# Designing a minibinder against a Hymenobacter putative restriction endonuclease domain-containing protein

A phenylalanine on one of the target's strands sits in the middle of this site, offering its backbone for strand pairing and its ring for packing. The target is a putative restriction endonuclease domain-containing protein from Hymenobacter, and a 77-residue minibinder meets it with its fourth strand and first helix.

Target sequence: MGQAESGARRYTVAEYMAMEAAADVRHEFFEGEVFAMSGASTTHNILVLNCAFALRTGLRGQPCRVFTESVQLAVESGRYYNYPDVLVTCAPADLAAQRTVTEPVLIIEVLSKSTANRDRSWKFNQYKNIASLRHYLLVSQTTCLVEWYRREASGVWSFTPLAAFSDEIVISELALTLRLQAIYEDAGITQMSIHPEPEVPEE

Starting binder: GDDERVELRSENGAAMILENGILTLSSDAEGDDDDDDLPFVVENLDDPARRELALQIAYRRFLDFFDLDDDDVFDVR

Backbone model:
């Protein structure tokens, strides 16, 4: 069955928004192209829940909101819209918004096999242009591993790989700390050994 | 320790360089000179195990970003 997308059809933003309001599944939008989002594993769901719970607990009483999966981010208005797994915003305009936010402080993506390449490279290139964004986390769902990207005061990004359950992510802009142990609680994922071993590990 | 340079290159002109705590992914491929550089300050390099982890992640990003296989990459030293 031929798709309008494969027929070189381009959507305006207005057409995209109308489609999203009526659609059974969510779609990302990039420069006139529309992409259907796929479903998530139970492990992905647990990791999203753990992140959201830790963030919501730490933000209690503050003028910030944690949103998961179904809240749209205008990565660049008119050009790119998507649905991050978890985002945090403290911007007054976003707190008043009904569907679409624009000024996240923190984005978390849980990596899947089908999206990992784009999430690591291409999507980060788009996100680093969001002036409010200070933290970007890539959470592995196959091993205990978090890639922590943080914007420094200079504007340069730092990269910290974290792999121990005791490792911490200090989000000073939100006055909270995430521990990998909390992120991975009940996810059925063991801490991978990051110290040298003489034997070849099983795949 | 954290001053050790790592430089990997592909035959199509992509490079991954870690030097002085700065990771750079770049390409000098013909006609593609937009925002290919991804300079990062890499943390925790003083622990050899965490340094190895950072390099493994950087290498995966390098392959993914430039659509490379292991066979396309060589170590410049």

All structures and binding effects here come from calculation, not experiment. Each mutant is built on, and compared with, the best design so far, called the parent. Residues numbered above 100 belong to the target, and the others discussed belong to the binder.

## The near end of the helix and the paired strand

The substitution p.Ala49Leu gives a large predicted loss. In the binder helix, Ala49 rests against target Ile194, and leucine extends that contact to His195 and Pro196. Binder Glu43 also trades packing against Thr160 for a hydrogen bond and touches Ser158. These contacts do not explain the loss, but they show that extra contact is no guarantee of improvement.

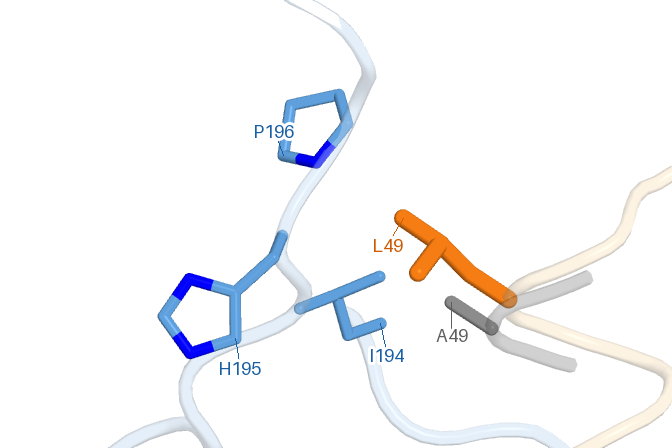
The p.Ala49Leu site, with the old side chain gray, the new one orange, and target Ile194, His195 and Pro196 blue. These views use one predicted model apiece and draw its polar contacts as dashes; only those that persist from model to model count as bonds in the text.

With p.Glu43Leu, predicted affinity falls. Glu43, in the loop after the binder strand, forms a salt bridge with target Arg150 and a backbone hydrogen bond with Phe159, and touches Thr160. Leucine contacts only Ser158, and the binder shifts. The polar interactions probably outweigh any repulsion between Glu43 and nearby Glu152.

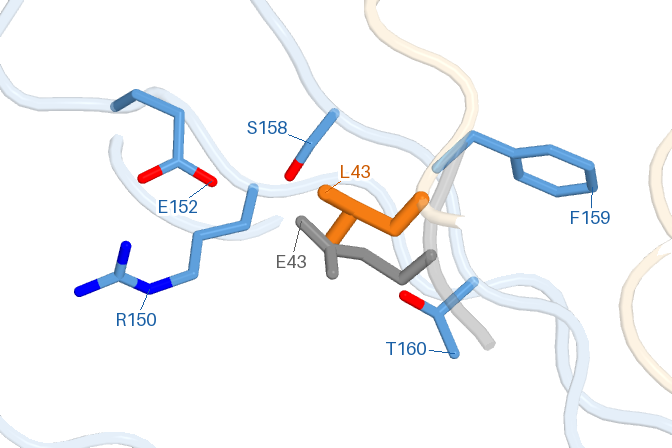
The p.Glu43Leu substitution beside target Arg150, Glu152, Ser158, Phe159 and Thr160.

The mutant p.Asp37Glu/p.Val41Tyr/p.Arg50Lys is inferior by the score. Tyr41 keeps the backbone pairing with target Trp157 and Phe159 and adds packing against Glu152 and Val156. Lys50 preserves the helix's salt bridge to Asp167, but both it and Ala49 lose touch with Ile194, while loop residue 37 gives up a faint contact with Lys128. No single substitution can be blamed.

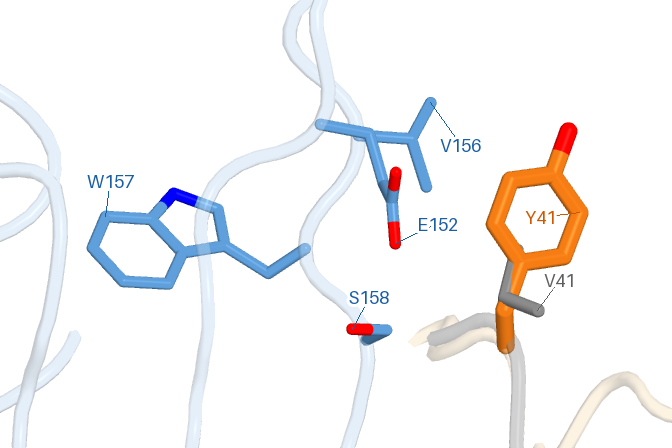
The p.Val41Tyr substitution with target Glu152, Val156, Trp157 and Ser158.

## The far end of the helix and the aromatic patch

Predicted affinity falls sharply with p.Val42Asp/p.Arg50Gln/p.Asp64Tyr. In the parent, Val42 lies against target Phe159, while Arg50 and Asp64 form salt bridges with Asp167 and Arg120, respectively. The mutant cannot be placed reliably, so its contacts are unknown. Putting a charge beside an aromatic ring while removing salt bridges is a plausible cause.

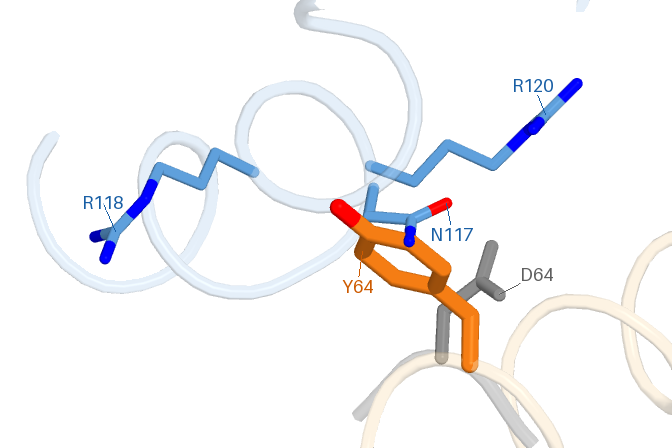
The p.Asp64Tyr substitution, with the mutant overlaid on the parent's pose, near target Asn117, Arg118 and Arg120.

Alone, p.Asp64Tyr is predicted to be neutral. Tyrosine gives up the Arg120 salt bridge but lies against Asn117, Arg118 and Ser121 on the target helix, which may compensate. The preceding loss therefore probably involves position 42, position 50 or the combination.

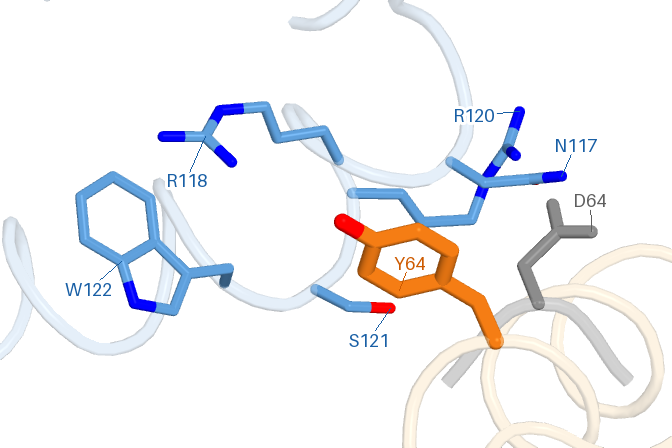
The p.Asp64Tyr substitution among target Asn117, Arg118, Arg120, Ser121 and Trp122.

On the binder strand, p.Phe40Arg is predicted to be deleterious. Phe40 nestles among target Phe124, Tyr149, Trp157 and Phe159. Arginine merely grazes Val156 and Trp157, and the binder moves. This aromatic patch seems to suit a broad nonpolar ring better than a flexible, charged chain. The starting design is still the parent.

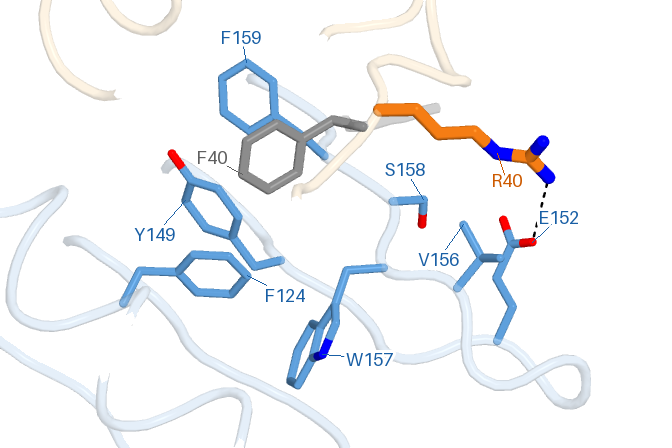
The p.Phe40Arg substitution with target residues including Phe124, Tyr149, Trp157 and Phe159.

For p.Pro39Glu/p.Gln56Glu/p.Ala58Leu, predicted affinity rises, and this mutant becomes the parent. Ala58 has no stable target contact, whereas leucine reaches from the helix to Phe159. Binder Val42 loses its contact with that ring, and Phe65 gains one with Asn125. Residue 39 only brushes Trp157 before and after, and residue 56 has no lasting partner. Hydrophobic packing by Leu58 is an attractive explanation, but it is not tested apart from the two glutamates.

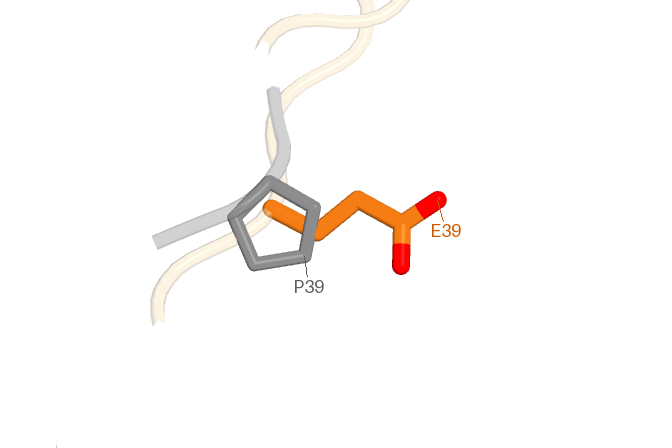
The p.Pro39Glu substitution, with no target residue close enough to draw.

## The N-terminus and the interface margins

Predicted affinity is essentially unchanged by p.Gly1Ser, which is not kept. Neither residue at the binder's N-terminus makes a stable contact with the target. A salt bridge from binder Asp67 to Arg118 disappears without evident cost.

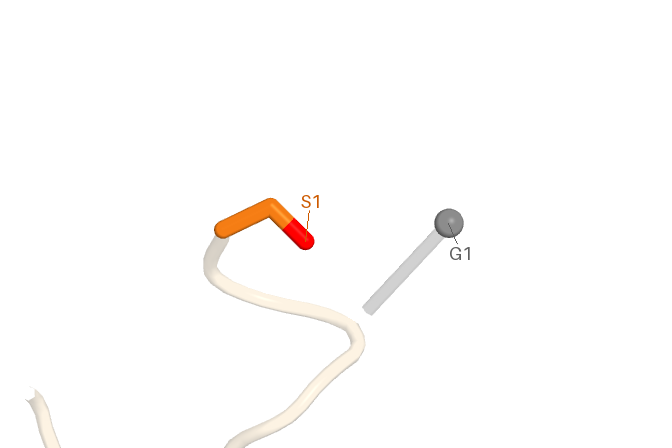
The p.Gly1Ser substitution, with the old binder overlaid on the new pose and no target residue close enough to draw.

Back in the helix, p.Ala49Asp is level with the parent by the score and is set aside. Alanine now touches target Ile194 and His195, while aspartate touches only Ile194. Given the leucine result in the earlier parent, this position seems to tolerate short side chains and gain nothing from hydrophobic bulk.

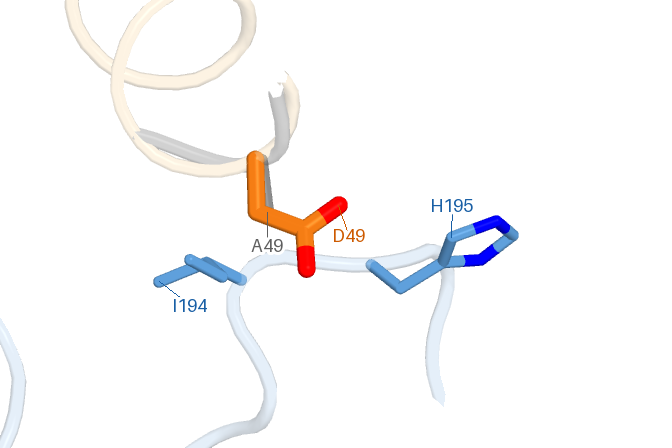
The p.Ala49Asp substitution beside target Ile194 and His195.

The mutant p.Val41Ala brings neither a predicted gain nor a loss, so valine stays. Alanine retains the backbone hydrogen bonds to target Trp157 and Phe159 and the packing against Ser158. Position 41 apparently works mainly through its backbone, which fits the lack of benefit in the mutant containing Tyr41.

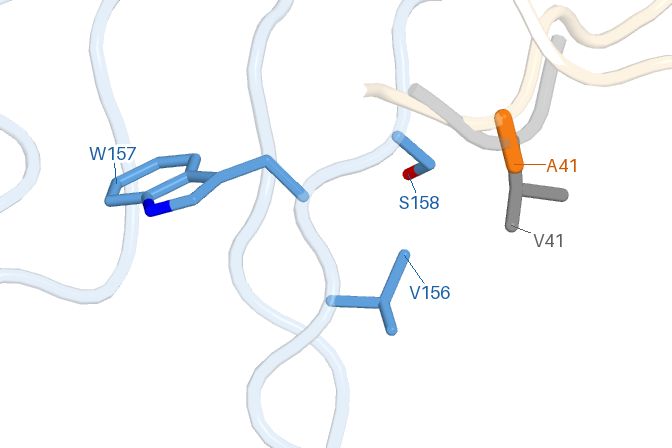
The p.Val41Ala substitution opposite target Val156, Trp157 and Ser158.

## Facing the target helix

The substitution p.Arg61Phe is predicted to be beneficial and is carried forward. In the parent, Arg61 forms a salt bridge from the binder helix to target Glu147. Phenylalanine instead fits against Arg120, Ser121, Phe124 and Tyr149, and binder Asp64 picks up contact with Ser121. Phe124 and Tyr149 also touch Phe40, so the new ring probably extends one aromatic cluster, which seems worth more than the salt bridge.

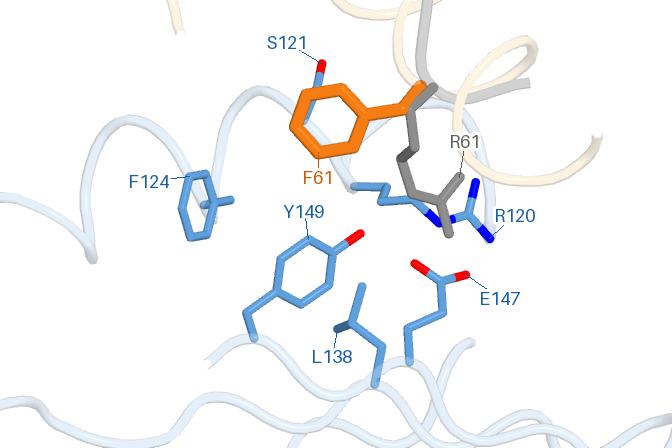
The p.Arg61Phe substitution among target Arg120, Ser121, Phe124, Leu138, Glu147 and Tyr149.

One helical turn along, p.Phe65Gln gives a predicted gain and joins the parent. Phe65 rests against target Ser121 and Asn125, with a backbone hydrogen bond to Ser121. Glutamine stays against Ser121 and hydrogen-bonds to both residues, while binder Ala54 gains contact with Phe159. An amide can donate and accept hydrogen bonds, so it likely matches this polar surface better than a ring does.

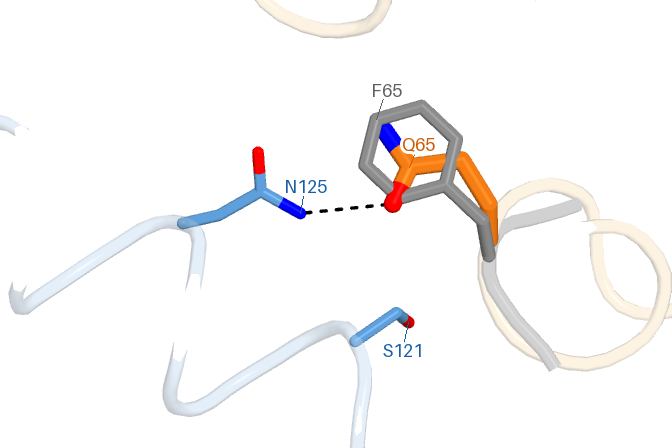
The p.Phe65Gln substitution facing target Ser121 and Asn125.

Predicted affinity is lower for p.Leu38Ser/p.Ala49Met/p.Gln65Asn. On the binder strand, Leu38 leans on target Phe124 and Lys128, whereas serine only skims Asn125 and Lys128. Met49 reaches Ile194. The shorter Asn65 keeps a hydrogen bond to Asn125 but bonds to Ser121 through its backbone. Lost packing at 38 or reduced reach at 65 could be responsible, as could bulk at 49.

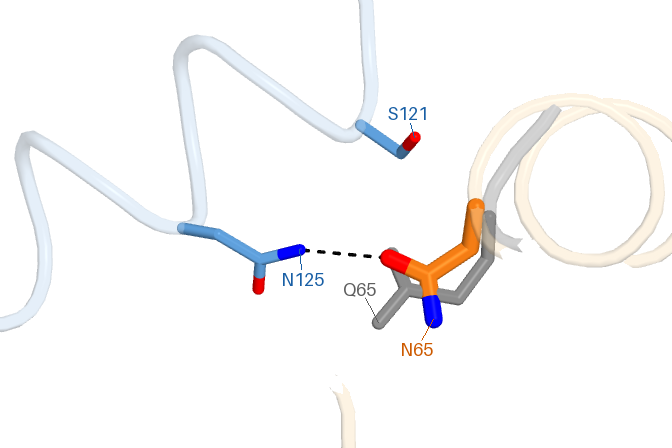
The p.Gln65Asn substitution facing target Ser121 and Asn125.

## The outer surface and the central packing

The charge reversal p.Glu56Arg is predicted to be neutral and is not adopted. Glu56 makes only glancing contact with target Pro196, and arginine finds no stable partner. The charge at this helix position appears to matter little.

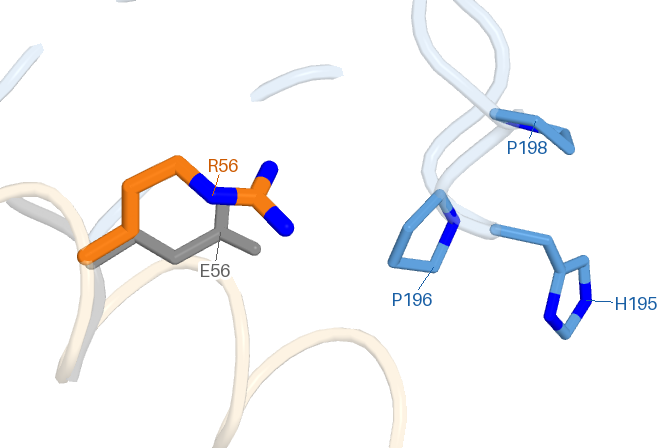
The p.Glu56Arg substitution near target His195, Pro196 and Pro198.

With p.Asn20Gly, predicted affinity holds about steady and the parent is retained. Neither residue in this binder loop engages the target, so there is little at the interface to change.

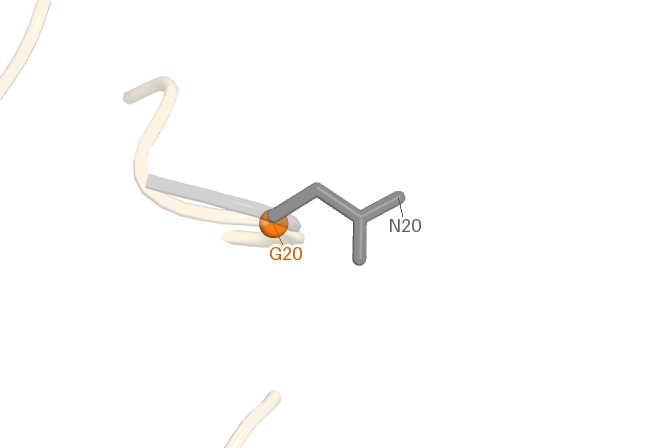
The p.Asn20Gly substitution, with no target residue close enough to draw.

The mutant p.Phe40Val/p.Ala54Trp/p.Phe61Leu gives a predicted loss. Val40 remains in the aromatic patch but misses Trp157. Trp54 contacts Thr160 and Pro161, where alanine contacts Phe159 and Pro161. Leu61 leaves the phenylalanine's partners for Glu147 and Phe159. The binder shifts, bringing its Asp35 and Asp36 to the target helix while Leu38 loses Lys128 and Leu53 loses Leu145. Shrinking two rings and enlarging a small residue may upset the fit, though the effects cannot be separated.

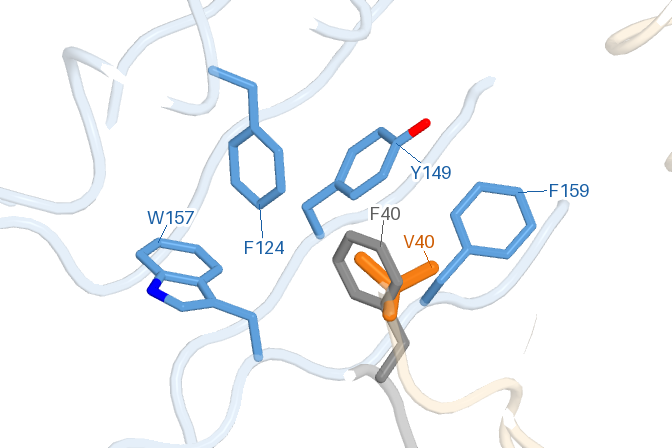
The p.Phe40Val substitution among target Phe124, Tyr149, Trp157 and Phe159.

## The whole interface

The best design carries p.Pro39Glu/p.Gln56Glu/p.Ala58Leu/p.Arg61Phe/p.Phe65Gln. Its predicted affinity is far higher than that of the starting design, and its interface is modelled with confidence.

Final binder: GDDERVELRSENGAAMILENGILTLSSDAEGDDDDDDLEFVVENLDDPARRELALEILYRFFLDQFDLDDDDVFDVR

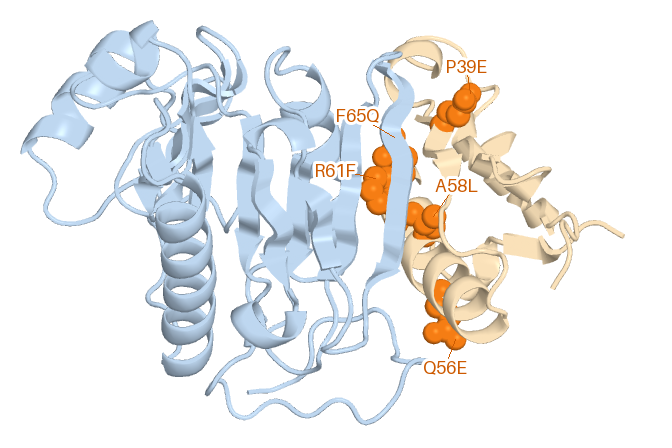
The final complex, with the target pale blue, the binder pale orange, and side chains that differ from the start as orange spheres.

The predictions favor a binder that pairs its backbone with target Trp157 and Phe159 through positions 41 and 43. A small side chain suffices at 41, and glutamate is preferred to leucine at 43. Phenylalanines at 40 and 61 cover the aromatic patch, with Leu38 alongside. Nonpolar Leu53, Ala54, Ile57 and Leu58 line the surface around Leu145, Phe159 and Pro161, although none is tested alone. At the polar edges, the models favor glutamine at 65 for Ser121 and Asn125, and they retain Arg50 opposite Asp167.

The predictions argue against arginine at 40, leucine at 43 or 49 and, less certainly, aspartate at 42 or a bulky ring at 54. Positions 1, 20, 56 and 64 tolerate the single substitutions tried. Overall, they favor aromatic side chains where the target is aromatic, and hydrogen-bonding ones where it turns polar, even just one helical turn away.